# Reviewing a minibinder for a Paenibacillus YugN-like protein

The site on this YugN-like family protein from Paenibacillus posed a mixed chemical problem. Its strands and loops placed positively charged arginines among aromatic rings, so a binder had to cover greasy surface while offsetting the cost of taking polar groups out of water. All structures and effects described here came from a structure prediction model, and real binding may differ.

Target sequence: MIIENSGLEGKTSDLAHLDESTHKLGFVRWQWEYYRATYDLKLEDRSNQAEYFLRINTRAIEGRLESPHAVLQIESVYIGRATFPHGMEYESPIPKPILNTATQRLQDLKALLD

Starting binder, 72 residues: MIVYEFEIRGKKFEVYKVSDNLYDLYGYDESEESYNYIVNMDREELEKLIELVEEGNDEELSLDVFFRIFNQ

Modelled complex:
């Protein structure tokens, strides 16, 4: 499920600030290479024993991710149900409480990046 | 939904369509016995990936090839 109105797409930040801001909010960074970073927040719905990932994809527009001064741009924000152990599937509906929590975390992140 | 599957040197990969211009690449991790997220790509990047895989001239296709795809 794409979250289109987060206010985050197109925002930029240096790596150090983005890492600090996302870490404060519970995100964990995944990095395949020096020009891409993915930030995942795990959200748990105990009522149905399901987990969800709120995922933020970024791309370096200046520098490389080995530098805390690299500039990253947020490209996409989406959420899906976690598949055991380390995947996400996109067909299951997102419970409204989970979506509300995700939306609040995205607003908090936006405030930190302003 | 899986829109492309391939194998390089015995390692299995799946591409999931998230939206019209967002696709996620997964690779099978034998130690965890599961598919693990690798990276996202857009439609153009997916088309480049498919082209490289189907050329078949690089049986030693490595993660370095994926790196080149995503840094162009």
């Amino acid at each position: 499920m794409i979250i289109e109105n987060s206010g985050l797409e197109g925002k930029t930040s240096d790596l150090a600030h983005l890492d600090e801001s996302t870490h404060k909010l519970g995100f964990v960074r995944w990095q395949w290479e020096y020009y891409r970073a993915t930030y995942d927040l795990k959200l748990e719905d105990r009522s149905n024993q399901a987990e969800y990932f709120l995922r933020i994809n970024t791309r370096a527009i200046e520098g490389r991710l080995e530098s805390p001064h690299a500039v990253l741009q947020i490209e996409s924000v989406y959420i899906g149900r976690a598949t055991f152990p380390h995947g996400m599937e996109y067909e299951s509906p997102i419970p409204k409480p989970i979506l509300n929590t995700a939306t609040q975390r995205l607003q908090d992140l936006k405030a930190l990046l302003d | 939904m899986i829109v492309y599957e391939f194998e390089i040197r015995g390692k299995k990969f799946e591409v999931y369509k998230v939206s019209d211009n967002l696709y996620d690449l997964y690779g099978y991790d034998e130690s965890e016995e599961s598919y693990n997220y690798i990276v996202n790509m857009d439609r153009e990047e997916l088309e480049k990936l498919i082209e490289l895989v189907e050329e078949g001239n690089d049986e030693e296709l490595s993660l370095d090839v994926f790196f080149r795809i995503f840094n162009q």

## 1. Asp24Phe

Binder Asp24, on strand 3, formed a salt bridge with target Arg55 and hydrogen bonds with target Tyr78 and Tyr90. With phenylalanine there, the candidate was predicted to bind far worse. The model could not place it reliably, probably because a bulky ring offered these polar groups no partner.

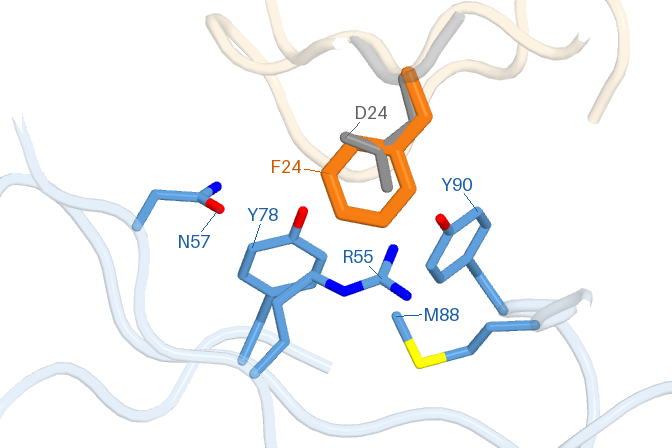
Asp24Phe laid onto the earlier pose, with the old side chain gray, the new one orange, and target Arg55, Asn57, Tyr78, Met88 and Tyr90 blue. Throughout, dashed lines are the polar contacts of just the one model drawn; a bond that most other predictions lack is treated as absent in the text.

## 2. Phe13Met + Phe66Val

Binder Phe13, on strand 2, had no lasting contact with the target, while Phe66, on helix 2, grazed target Trp32. The modelled interaction became much stronger, and both mutations were carried forward.

Neither new residue engaged the target, but binder Glu14 gained a hydrogen bond to target His86, and binder Tyr16 settled against target His86 and Met88. Repacking within the binder may have repositioned strand 2, though neither mutation could be credited alone.

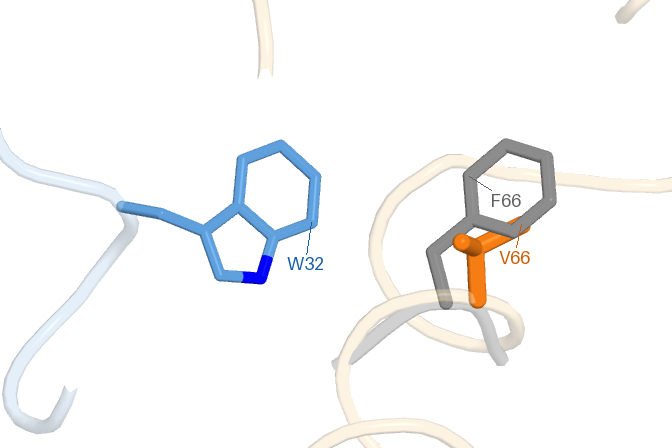
Phe66Val beside target Trp32.

## 3. Glu14Gln + Glu33Ser

Binder Glu14 hydrogen-bonded to target His86, and binder Glu33, on strand 4, brushed target Phe84 and Pro85. By the model, this candidate was much less likely to bind than the best design so far. Neither replacement held a contact, the binder shifted, and its Asp24 lost the salt bridge to target Arg55. Loosening at the target's His86 loop may have spread across the interface.

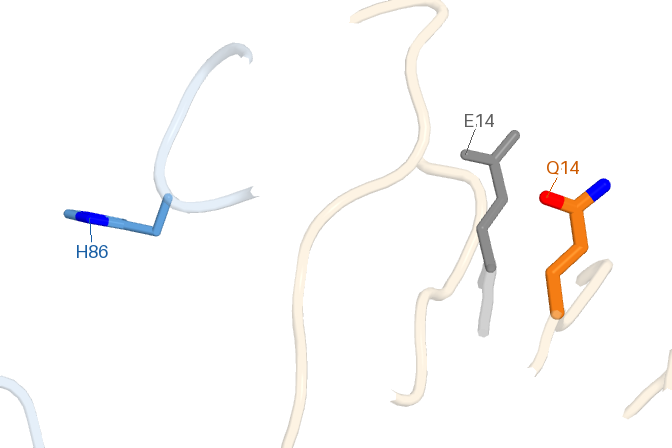
Glu14Gln beside target His86.

## 4. Glu45His + Phe67Asp

Binder Glu45, on helix 1, formed salt bridges with target Arg36 and Arg59. Binder Phe67, on helix 2, lay against target Trp32, Glu33 and Tyr35. Predicted binding fell sharply, and no dependable arrangement emerged. Histidine removed a negative charge from beside the arginines, while aspartate put one beside aromatic rings and another acid, so either could have been responsible.

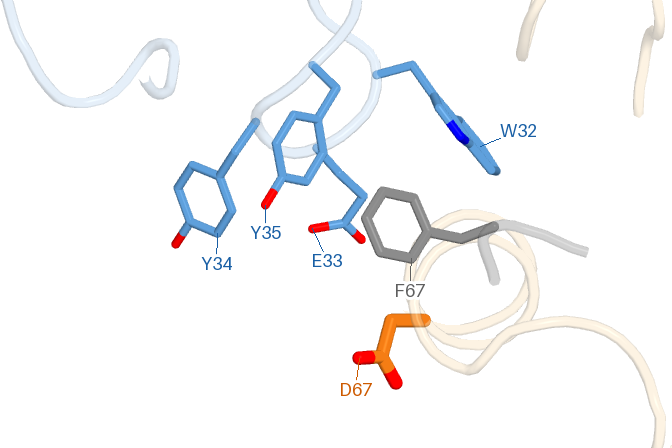
Phe67Asp laid onto the earlier pose, near target Trp32, Glu33, Tyr34 and Tyr35.

## 5. Ser34Leu + Tyr35Val

On binder strand 4, Ser34 rested against target Phe84 and Pro85. Binder Tyr35 shared a backbone-to-backbone hydrogen bond with that proline and leaned on target His86. The modelled interaction got much weaker. Both positions disengaged, the pose moved, and binder Tyr37 lost its hold on target Thr38. The branched side chains probably fitted this loop poorly, although their effects were not separated.

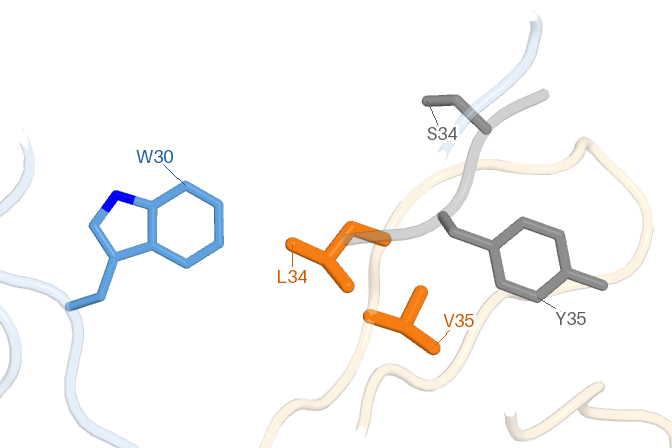
Ser34Leu + Tyr35Val with target Trp30, the old binder laid onto the new pose.

## 6. Asp24Glu

This mutation added one methylene to the binder acid that linked target Arg55, Tyr78 and Tyr90. The candidate was predicted to bind better and became the best design so far.

Glu24 kept the salt bridge and both hydrogen bonds, and now packed against both tyrosines. Binder Tyr37 gained a backbone hydrogen bond to target Trp32, although binder Tyr16 and Tyr26 gave up contacts with target Tyr90. The extra reach probably let the same charge sit more comfortably among its partners.

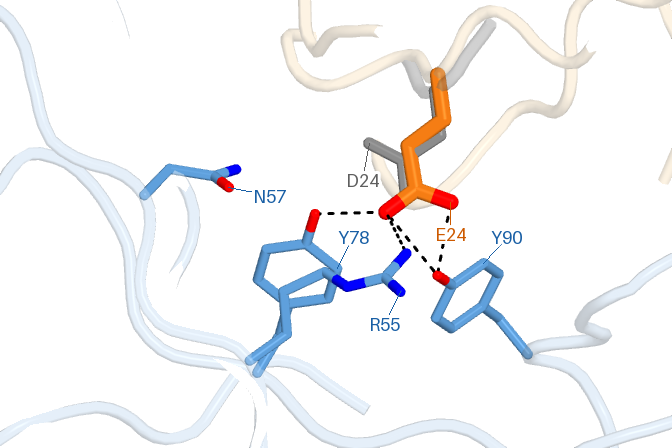
Asp24Glu among target Arg55, Asn57, Tyr78 and Tyr90.

## 7. Glu14Arg + Tyr35Asn

Binder Glu14 and Tyr35 both contacted target His86, the first by a hydrogen bond and the second by packing. The model made this candidate a far less likely binder. Arg14 reached that histidine's backbone, but Asn35 lost touch with the target, and in the shifted pose binder Tyr16 also left the histidine. Losing the ring at position 35 was a plausible cause, though the charge reversal may have contributed.

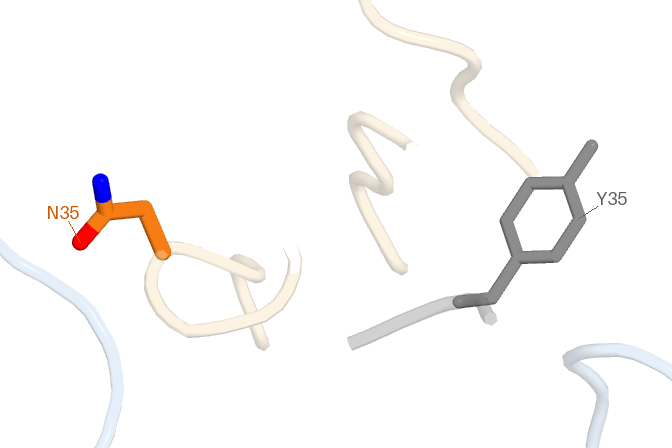
Tyr35Asn with the old binder laid onto the new pose and no target residue near enough to draw.

## 8. Asp58Pro + Phe70Leu

Binder Asp58 lay in a loop without regular target contact. Binder Phe70, on helix 2, packed against target Arg36 and made a backbone hydrogen bond to it. The modelled interaction got stronger, and both mutations were kept.

Leu70 retained the hydrogen bond without the packing, and Pro58 stayed out of the interface. The contacts did not explain the gain, though proline may have stiffened the loop.

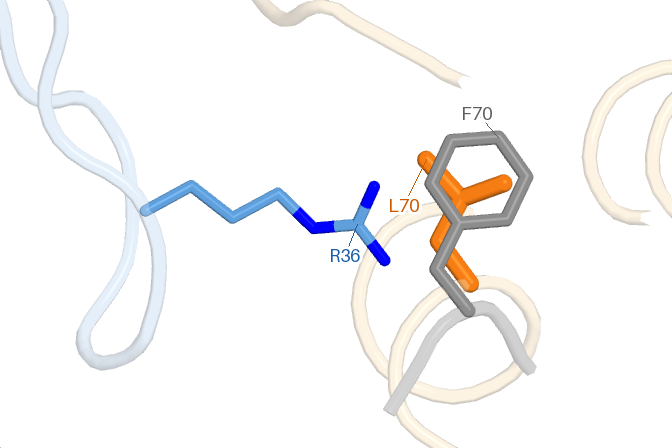
Phe70Leu beside target Arg36.

## 9. Tyr16Leu + Met41Asp

Binder Tyr16 lay against target His86 and Met88 and hydrogen-bonded to the histidine's backbone. Binder Met41, on strand 4, only skimmed target Arg36. Binding was predicted to be much worse. Leu16 kept only the Met88 contact, Asp41 found no partner, and the binder moved, losing further contacts along target residues 84 to 86. Leucine, lacking a ring and a hydroxyl, probably held this loop less well.

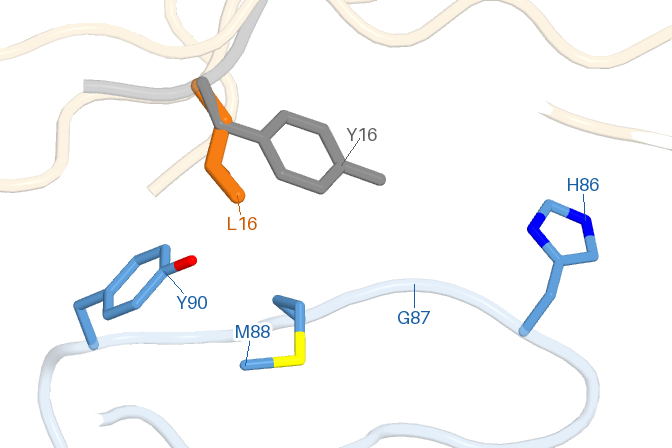
Tyr16Leu near target His86, Gly87, Met88 and Tyr90.

## 10. Glu14Gln + Tyr16Gln

Both of these binder strand 2 residues hydrogen-bonded to target His86. Replacing them weakened the modelled interaction greatly. Gln14 disengaged, Gln16 turned to target Tyr90 and the backbone of target Met88, and binder Tyr35 lost its backbone bond to target Pro85. Polarity alone seemed insufficient to preserve the fit around the histidine.

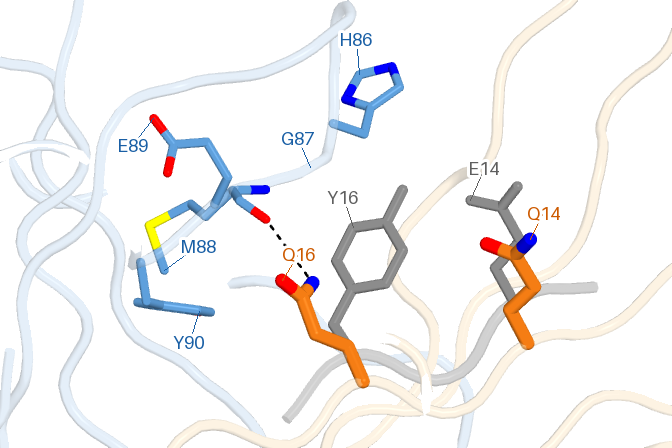
Glu14Gln + Tyr16Gln near target His86, Gly87, Met88, Glu89 and Tyr90.

## 11. Tyr35Phe + Glu45Lys

Binder Tyr35 contacted target Pro85 and His86, while binder Glu45 paired with target Arg36 and Arg59. The candidate was far less likely to bind, by the model. Phe35 preserved the tyrosine's contacts, whereas Lys45 lost both salt bridges and binder Asn40 lost its backbone hydrogen bond to target Arg36. A positive charge facing the arginines was therefore the likelier cause.

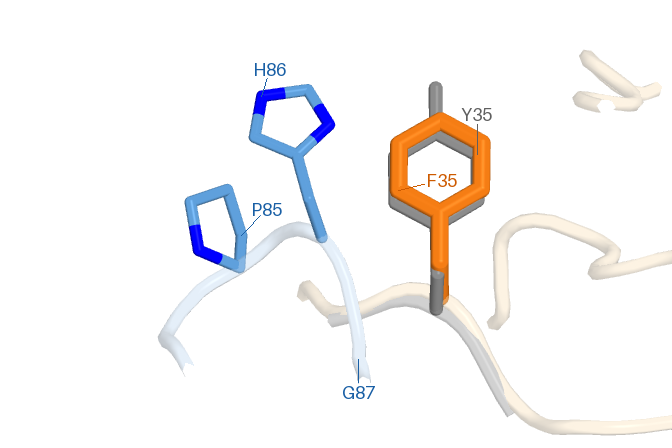
Tyr35Phe beside target Pro85, His86 and Gly87.

## 12. Glu14Met + Glu24Lys

Binder Glu14 bonded to target His86, and binder Glu24 joined target Arg55, Tyr78 and Tyr90. Predicted binding dropped steeply, leaving no trustworthy pose. Lysine would be expected to repel the arginine and could not accept hydrogen bonds from the tyrosines, though Met14 may have added to the loss.

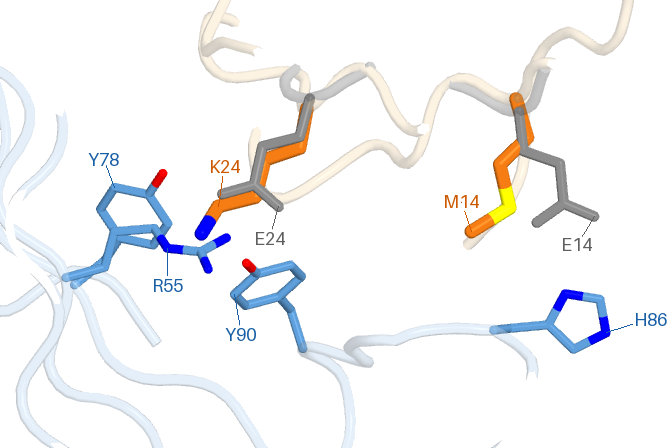
Glu14Met + Glu24Lys laid onto the earlier pose, with target Arg55, Tyr78, His86 and Tyr90.

## 13. Leu70Ala

Binder Leu70 met the target only through a backbone hydrogen bond to its Arg36. With alanine, the modelled interaction became much weaker. That bond disappeared, as did those from neighbouring binder Asn71 to target Glu33 and Arg36. A larger hydrophobic side chain, whether leucine or the earlier phenylalanine, probably held the end of helix 2 in position.

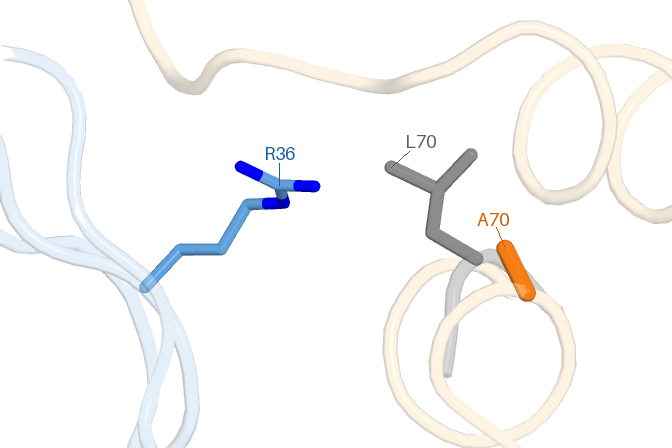
Leu70Ala beside target Arg36.

## 14. Glu24Phe

Phenylalanine replaced the binder glutamate that paired with target Arg55 and bonded to target Tyr78 and Tyr90. The candidate was predicted to bind far worse and could not be placed with confidence. As in the first candidate, a ring apparently could not stand in for a carboxylate, despite the aromatic surroundings.

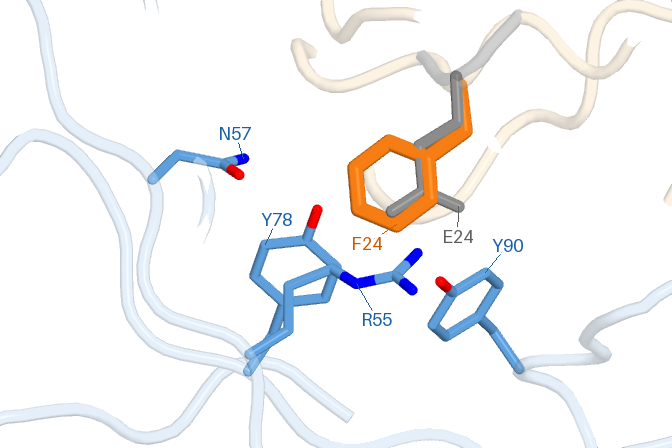
Glu24Phe laid onto the earlier pose, among target Arg55, Asn57, Tyr78 and Tyr90.

## 15. Met1Gln + Tyr35Val

Binder Met1 made a backbone hydrogen bond to target Glu91, and binder Tyr35 held target Pro85 and His86. The modelled interaction weakened sharply. Those contacts gave way to glancing ones, Gln1 with target Met88 and Val35 with target Trp30, and binder Tyr16 again left the histidine. This suggested a need for a ring at position 35, although that position was never mutated alone.

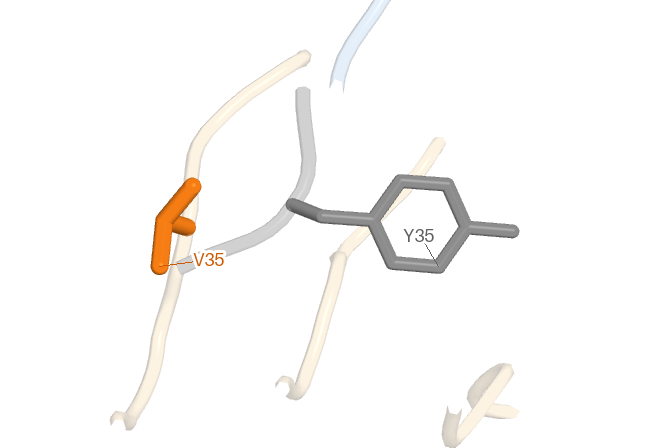
Tyr35Val with the old binder laid onto the new pose and no target residue near enough to draw.

## 16. Met1Gly + Asn71Arg

Binder Met1 bonded to target Glu91. Binder Asn71 hydrogen-bonded to target Glu33 and Arg36 and rested on target Tyr35. This candidate was predicted to bind worse. Gly1 merely brushed its former partner, and Arg71 kept only the tyrosine contact. A long, positive side chain probably suited the space beside target Arg36 less well than a compact amide, though glycine may also have mattered.

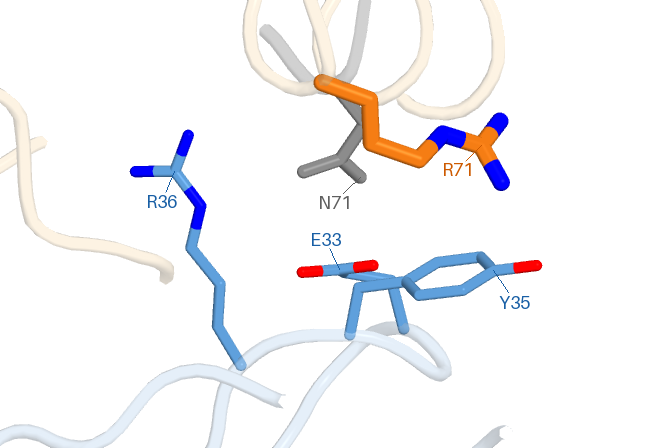
Asn71Arg near target Glu33, Tyr35 and Arg36.

## The resulting design and the target's preferences

The best design overall was candidate 8, carrying Phe13Met + Asp24Glu + Asp58Pro + Phe66Val + Phe70Leu. It was predicted to bind far better than the start, with a confidently modelled interface.

Final sequence: MIVYEFEIRGKKMEVYKVSDNLYELYGYDESEESYNYIVNMDREELEKLIELVEEGNPEELSLDVVFRILNQ

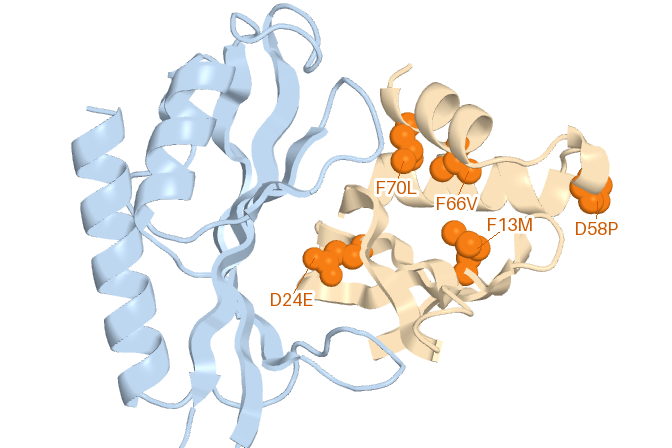
The final complex, with the target pale blue, the binder pale orange and the mutated side chains as orange spheres.

The predictions favored acids opposite the target's arginines: glutamate over aspartate at binder position 24, facing target Arg55, Tyr78 and Tyr90, and glutamate at 45, facing target Arg36 and Arg59. Around the target's His86 loop they favored binder Glu14, Tyr16 and an aromatic residue at 35. On binder helix 2 they favored Phe67 against target Trp32, a leucine-sized side chain at 70 and asparagine at 71. Only positions 24 and 70 were tested singly, so the other preferences were less certain.

Changes to avoid, by the model, were a ring or positive charge at binder position 24, a positive charge at 45 or 71, loss of the rings at 16 and 35, and trimming position 70 to alanine.